# Side-chain replacements in a minibinder against a Nitrospirota translation elongation factor-like protein

Target sequence: MGDERIGSVIKFFDKNSVAAVKLEFGDLAVGDTIHIKGNDTDFKQKVEVMEFDHKPVEKASRGQFTGIKLSKPAKPFDLVFKVT

Starting binder sequence: DSEEGLNEEELEEYKKYLKMLRKLLKRALRELRKQGKPVEEIDFSEFLKIMRDLSKEAKKEGVSDEMFHRILRKLVDEFFN

Modelled complex:
Amino acid sequence: MGDERIGSVIKFFDKNSVAAVKLEFGDLAVGDTIHIKGNDTDFKQKVEVMEFDHKPVEKASRGQFTGIKLSKPAKPFDLVFKVT
Amino acid sequence: DSEEGLNEEELEEYKKYLKMLRKLLKRALRELRKQGKPVEEIDFSEFLKIMRDLSKEAKKEGVSDEMFHRILRKLVDEFFN
């Protein structure tokens, strides 16, 4: 099926390696694989930790902001895809 | 860039809601500064709360998702780089 665009990185927090992500077009769950792509960014990873309001969560829905622990830095406006 | 492709009506809407949401964001950041937390030290949870508050206000005003995204890109670039 290929990569499905689901949202964008809004800001990356270096201190704890968490990206704030806006889910513009789709849902996301722990266990999904994402592809983050931008001018200086191109990597895939499994979503192992997601956060909302200081608490771990198992999923986030379209329209929401969520925190995702990333293995590599990302930049504002990097695109987030769900790999299927 | 965030204004690109907008007709006259859309541009007026953009400017109106950009001004409104900028004011809300400035107020939130000012409150954090009073607490000794400048924008450079805002953590992930504080940032997400601000973003959710902006989104909630935009939805209350009937701002479309696309328009909100345009405004958000401008504001994040302006205040957070």

The target was a translation elongation factor-like protein from Nitrospirota, possibly a single domain of it. The site lay mostly on β-strands, where the target's nonpolar I10, F13, V18, A20, F65 and F77 were accompanied by its polar K11, K22, E24, E51, D53 and H54. The 81-residue binder faced this surface with helices 2 and 3. All structures and outcomes were computational predictions, and none was measured experimentally.

A script chose the replacements. Each candidate was built from, and compared with, the best design so far, termed the template. Replaced residues always belonged to the binder.

## R52→K

R52, in helix 2, formed a salt bridge with target D53. With lysine in its place, the candidate ranked about the same, and the template was retained. K52 kept the bridge, suggesting that either positive side chain could serve.

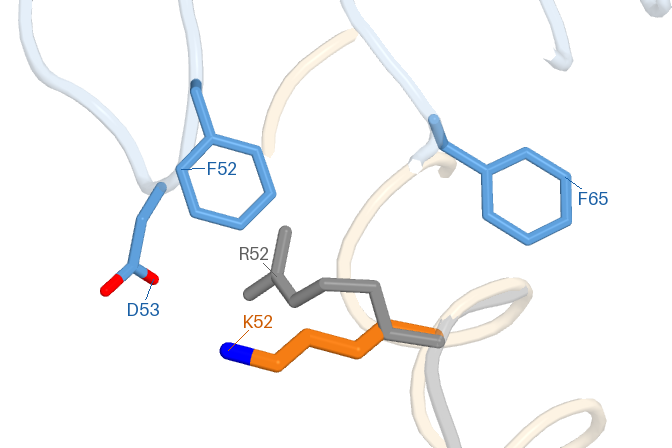
R52→K, with the old side chain in gray, the new one in orange and target F52, D53 and F65 in blue. Throughout, dashed lines are the polar contacts of just the one model drawn; a bond that most other predictions lack is treated as absent in the text.

## R73→M

In helix 3, R73 rested against target F77. Methionine left the ranking essentially unchanged and was not adopted. M73 reached target I10 and P76 as well as F77, but this wider nonpolar contact brought no evident benefit.

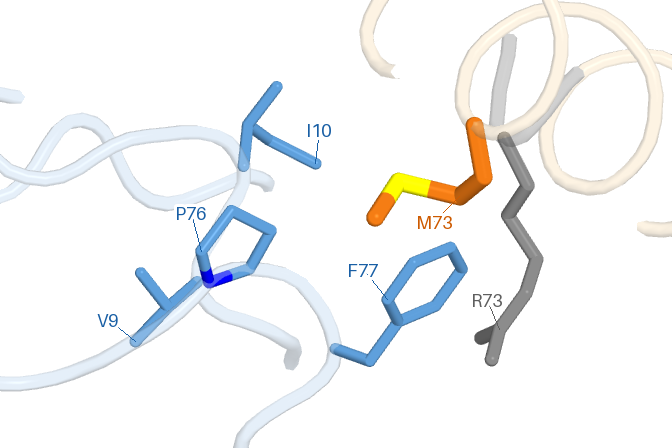
R73→M beside target V9, I10, P76 and F77.

## S45→D + M51→L + R52→E

Along helix 2, S45 hydrogen-bonded to target H54, M51 touched target F65, and R52 paired with target D53. The candidate ranked better and became the template.

D45 kept the hydrogen bond and also lay against H54, despite approaching the like charge of target E51. L51 touched target I10 and F65, while E52 gave up the salt bridge and met F65. Binder L72 gained target I10, and binder H69 shifted its packing from target E24 to F77. Fuller coverage of the nonpolar surface may have outweighed the electrostatic costs, although no single replacement could be credited.

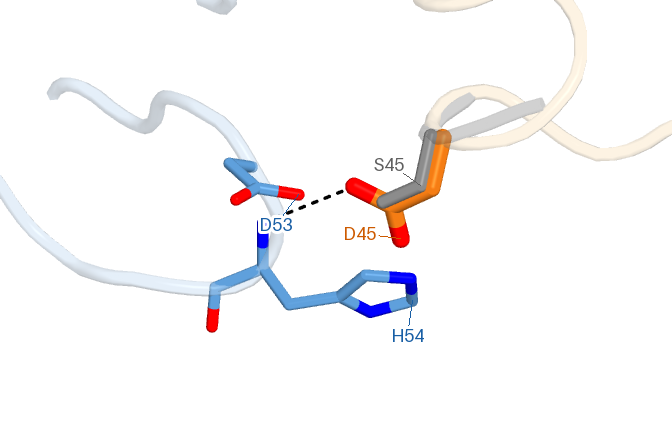
S45→D with target D53 and H54.

## V76→W

V76 of helix 3 contacted target F77 in the new template. By the model, tryptophan made binding far less likely, and it was discarded. No reliable placement on the target emerged, possibly because the bulky indole could not fit the space valine occupied.

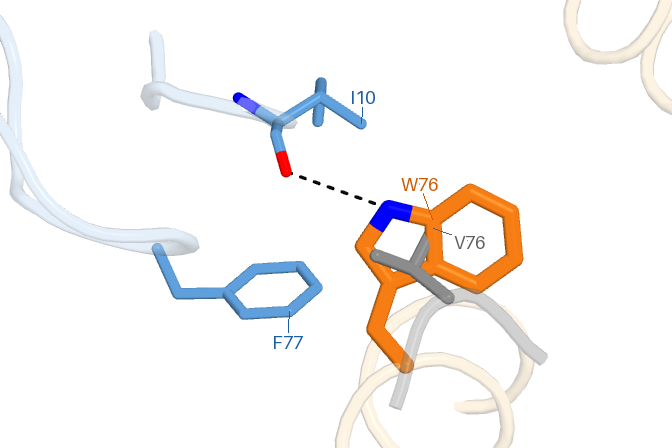
V76→W near target I10 and F77.

## F44→E + E52→F + H69→N

F44, in helix 2, covered target F13, V18, A20 and G67; E52 touched target F65, and H69, in helix 3, touched target F77. The combination ranked roughly level with the template, which stayed in place.

E44 retained F13 and V18 and hydrogen-bonded to target N16, but sat near the negative target E51. Binder F52 met the target's own F52, and N69 met target E24. Binder L48 spread onto target A20 and T66, perhaps offsetting the loss of the ring at position 44.

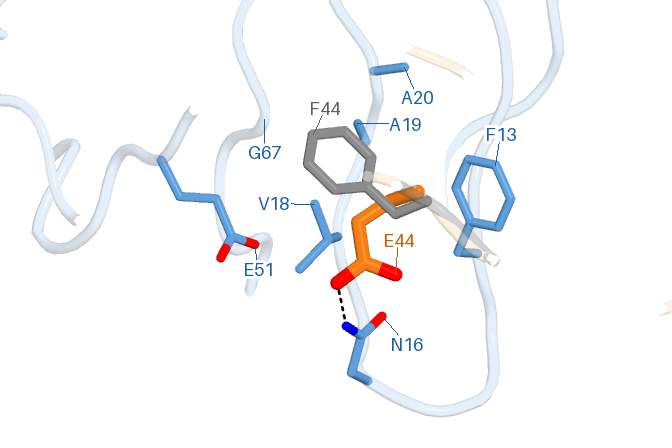
F44→E among target F13, N16, V18, A20 and E51.

## F44→L + D45→H + V76→F

F44 occupied the patch around target F13, D45 bonded to target H54, and V76 adjoined target F77. This candidate ranked worse and was dropped.

L44 preserved the former contacts and added target E51, and H45 kept the hydrogen bond. F76, however, touched target P76 instead of F77, and binder L72 lost target I10. Bulk at position 76 may have displaced helix 3, consistent with the tryptophan result, though its effect was not isolated here.

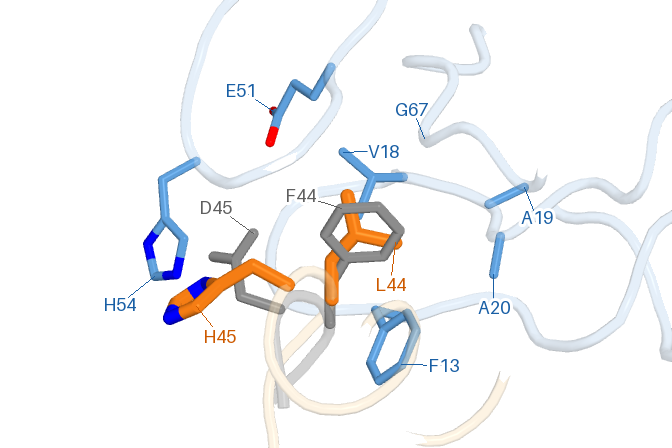
F44→L and D45→H with target F13, V18, A20, E51 and H54.

## D43→T + F44→Y + F68→I

D43, in the loop before helix 2, grazed target F13, which F44 covered along with V18, A20 and G67. F68, in helix 3, made marginal contact with target F65. The ranking fell sharply, and the template was kept. The complex was too uncertain for contacts to be assigned. Burying a tyrosine hydroxyl on a nonpolar patch, or disturbing the binder's own packing at position 68, might have contributed.

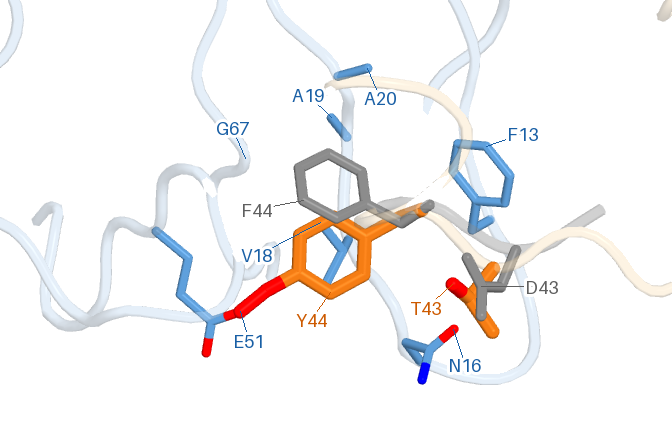
F44→Y and D43→T near target F13, V18, A20 and G67.

## D45→G

D45 lay against target H54 and hydrogen-bonded to it, close to target E51. The glycine candidate was predicted to be less likely to bind and was set aside. G45 only brushed H54, while binder H69 gained contact with target E24. In this template, holding H54 apparently mattered more than relieving the repulsion.

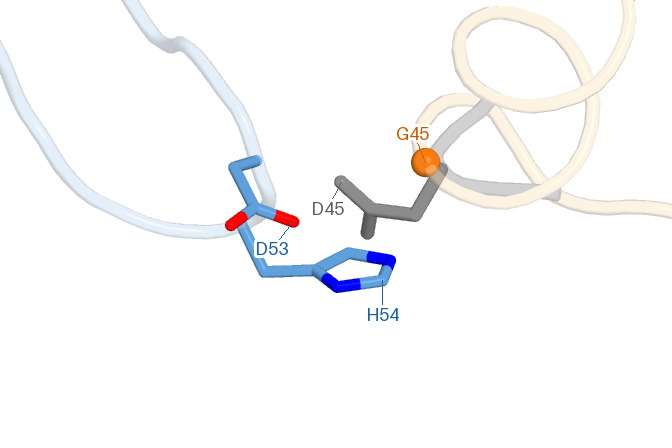
D45→G beside target D53 and H54.

## D43→F + L48→W + R73→M

D43 lightly touched target F13, L48 of helix 2 sat on target F65, and R73 met target F77. The candidate ranked far worse and was rejected, with no dependable binding geometry. Because R73→M alone had been neutral in an earlier template, suspicion fell on the new aromatics, particularly a tryptophan crowding the middle of the interface.

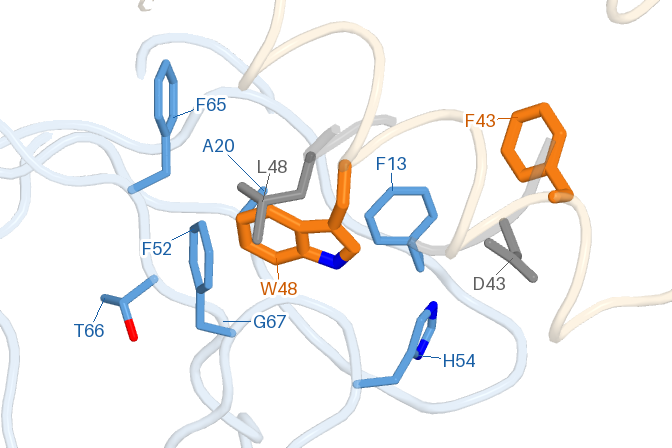
L48→W and D43→F with target F13, A20, F52, F65 and T66.

## D43→A + F44→A + L72→E

D43 skirted target F13, F44 spanned the adjoining patch, and L72 of helix 3 contacted target I10 and F65. A worse ranking followed, leaving the template unchanged.

A43 remained peripheral, and A44 reached only target F13 and V18. E72 kept F65 and formed a salt bridge with target K22, but lost I10. The new charge pair probably failed to repay the reduced nonpolar burial.

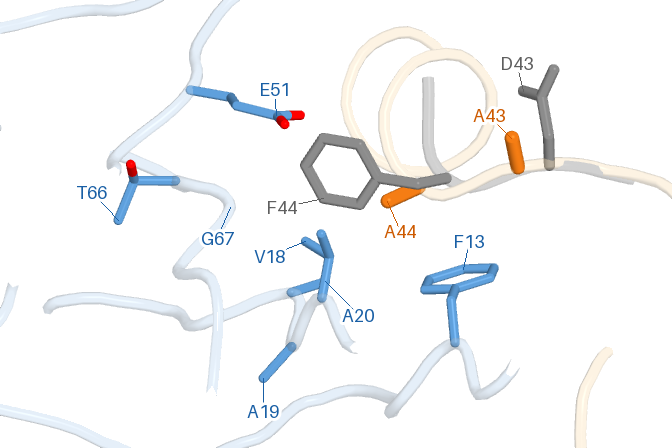
F44→A and D43→A against target F13, V18, A20 and G67.

## E52→Y + H69→S + R73→W

E52 contacted target F65, while H69 and R73 both leaned on target F77. The model judged this candidate less likely to bind, and it was not carried forward.

Y52 scarcely reached F65, S69 hydrogen-bonded to target E24, and W73 extended across target S8, V9, I10 and F77. Binder L72 lost I10, and binder V76 moved from F77 to I10. The tryptophan may thus have gained its contacts at its neighbours' expense.

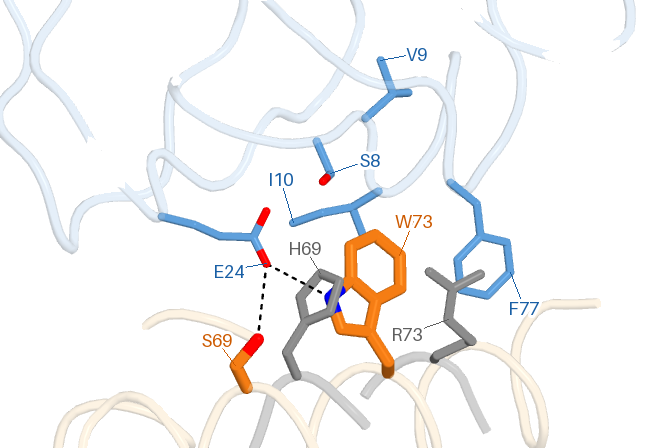
R73→W and H69→S with target S8, V9, I10, E24 and F77.

## D45→L + L51→Y + L72→E

D45 engaged target H54, and both leucines contacted target I10 and F65. Their replacement gave a much worse ranking and was abandoned. No trustworthy complex was obtained. Plausibly, removing a hydrogen bond while putting bulk and charge against the nonpolar surface was more than the interface could absorb.

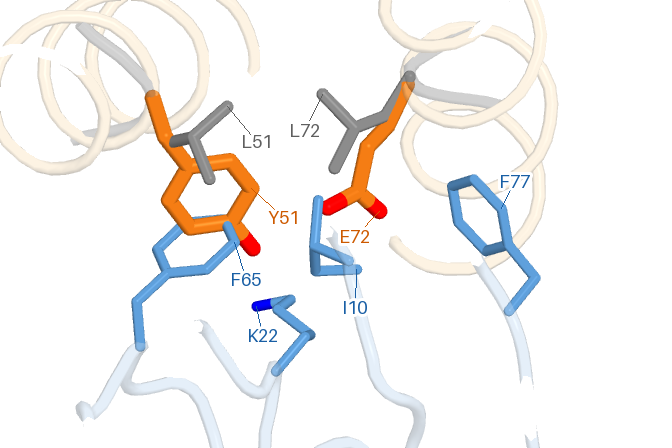
L72→E and L51→Y, overlaid on the template's pose, with target I10, K22, F65 and F77.

## D43→I + F44→R + R73→V

D43 was at the edge of target F13, F44 covered target F13, V18, A20 and G67, and R73 touched target F77. The candidate ranked below the template and did not replace it.

R44 left the patch for target H54, while I43 met F13 and V73 met target P76 and F77. Binder K49 gained a salt bridge with target D53. The vacated nonpolar patch offered a likely, though unisolated, explanation.

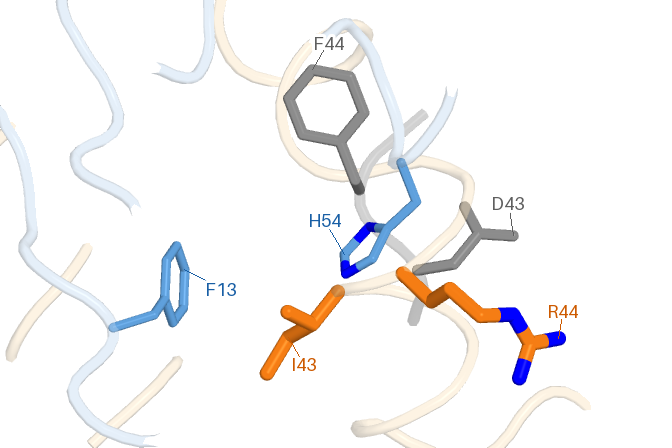
F44→R and D43→I near target F13 and H54, with the old binder overlaid on the new pose.

## D45→H + E52→I + V76→H

In the template, these residues contacted target H54, F65 and F77, respectively. Predicted binding became far less likely, so none of the replacements was kept.

H45 touched H54 without a hydrogen bond, I52 met target F52, and H76 lay against target P76 and F77. Binder L72 lost target I10. The missing bond and a larger, more polar residue at position 76 may both have hurt, although the contacts did not fully explain so large a decline.

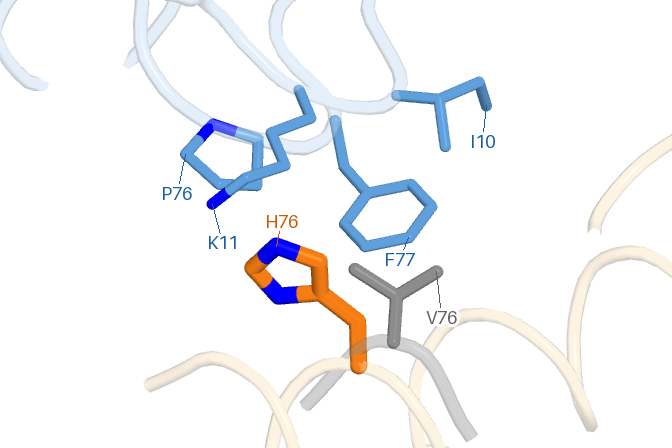
V76→H among target I10, K11, P76 and F77.

## I42→G + F44→N + E52→H

Loop residue I42 grazed target F13, F44 filled the neighbouring patch, and E52 touched target F65. This combination ranked worse, and the template stood.

G42 and H52 made only glancing contacts. N44 retained target F13 and V18 and hydrogen-bonded to target N16. Glutamate had done likewise in a candidate that held its rank, so polarity at position 44 seemed an incomplete explanation; glycine may also have loosened the loop.

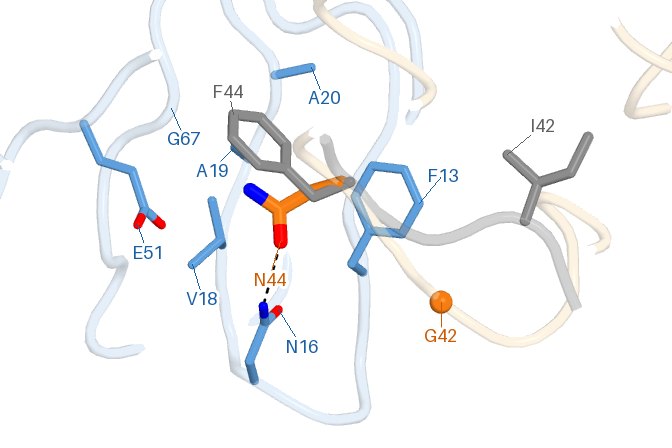
F44→N and I42→G with target F13, N16, V18 and A20.

## L51→K

L51 rested on target I10 and F65. Lysine alone made the candidate rank far worse, and it was rejected. The binder could not be placed with confidence, probably reflecting the cost of burying a charge against these hydrophobic side chains.

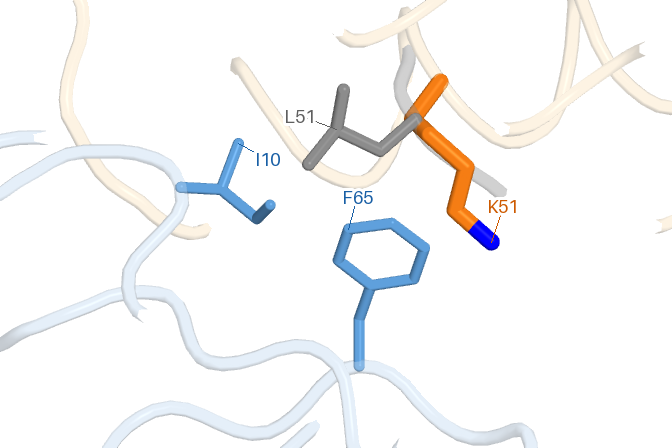
L51→K beside target I10 and F65.

## F44→V

The F44 ring lay across target F13, V18, A20 and G67. With valine, the design was more likely to bind, by the model, and became the template.

V44 kept F13, V18 and A20. Binder L48 gained target A20 and T66, and binder S55 reached target F65. A compact nonpolar residue may have let helix 2 settle more closely. Similar L48 contacts had appeared in candidates that did not improve, so they alone could not account for the gain.

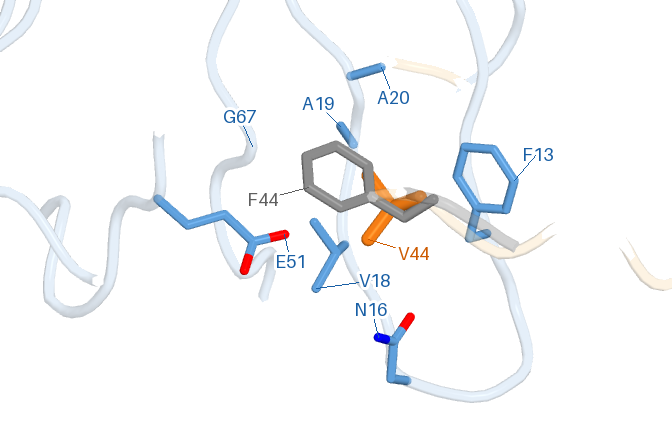
F44→V against target F13, V18, A20 and G67.

## K49→R

K49, in helix 2, had no persistent contact with the target. Arginine made no appreciable difference to the ranking and was not retained. R49 likewise found no stable partner, which probably explained the result, although binder L48 gained target F52.

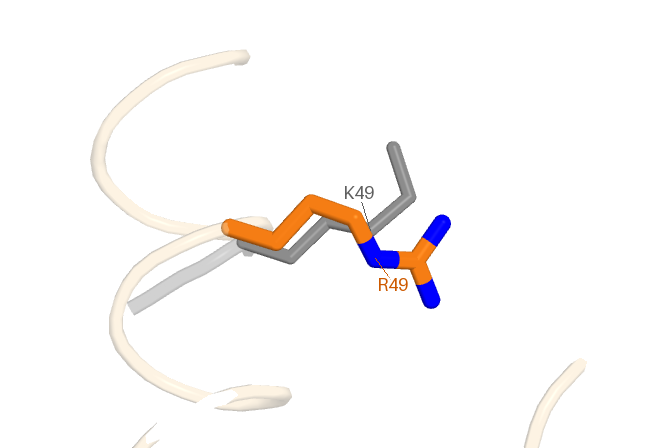
K49→R, with no target residue near enough to be drawn.

## D45→G + K49→R + L51→M

D45 touched target H54 near target E51, now without its hydrogen bond. K49 remained unpaired, and L51 contacted target I10 and F65. The candidate ranked better, and all three replacements were adopted.

G45 only skimmed target D53 and H54, but binder D43 now hydrogen-bonded to H54, and R49 formed a salt bridge with D53. M51 kept F65. Binder L48 gained target F52, and binder H69 bonded to target E24. Glycine had been unfavorable alone in an earlier template, and arginine neutral. Here, removing the aspartate may have relieved repulsion while neighbours took over the polar contacts, although individual contributions were unresolved.

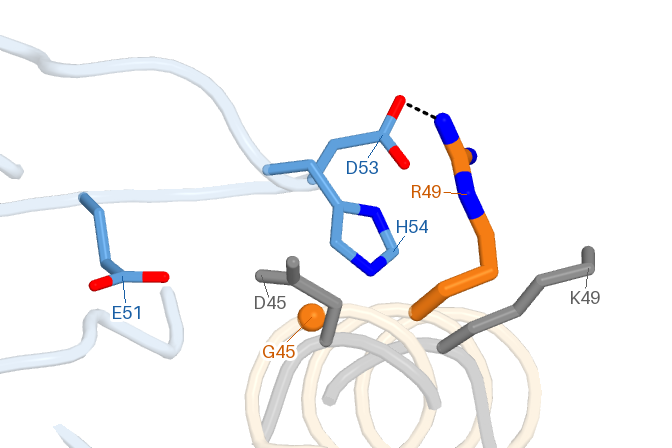
D45→G and K49→R with target E51, D53 and H54.

## F44→V + S45→G + K49→R + R52→E

The best design overall carried these four net replacements, position 51 having returned to methionine. It ranked far better than the starting design, and its interface was predicted with confidence.

Final binder sequence: DSEEGLNEEELEEYKKYLKMLRKLLKRALRELRKQGKPVEEIDVGEFLRIMEDLSKEAKKEGVSDEMFHRILRKLVDEFFN

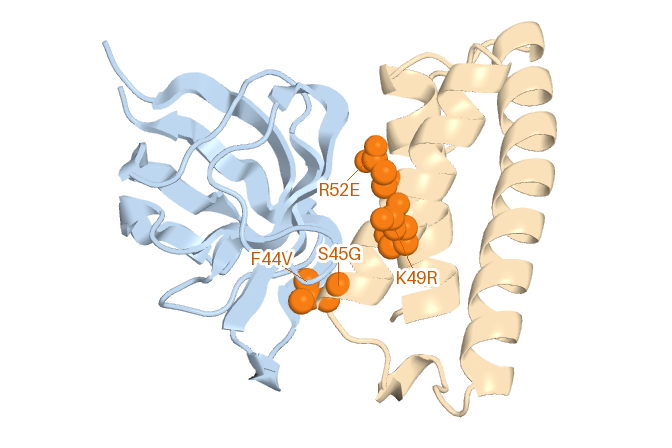
The whole complex, with the target in pale blue, the binder in pale orange and the side chains differing from the start as orange spheres.

## What the predictions favored

The predictions favored a hydrophobic face on two binder helices. In helix 2, compact V44 met target F13 and V18; the unvaried F47 covered target I10, K11, F13 and A20; and L48 spanned target A20, F52, F65 and T66. Leucine or methionine suited position 51, against target F65. In helix 3, F68 and L72 also met F65, small V76 joined H69 and R73 around target F77, and F80 lay on target K11.

At the polar edge, the favored arrangement paired binder D43 with target H54, a positive residue at 49 with target D53, and H69 with target E24. Glycine at 45 appeared acceptable when a neighbour held H54, and binder position 52 did not need a salt bridge.

The clearest things to avoid were lysine at binder position 51 and tryptophan at 76, each tested alone. Other rings at 76, large aromatics at 48 or 51, and glutamate at 72 were disfavored in combinations, so the evidence against them was weaker. Additional contacts did not reliably help, especially when existing nonpolar packing was lost.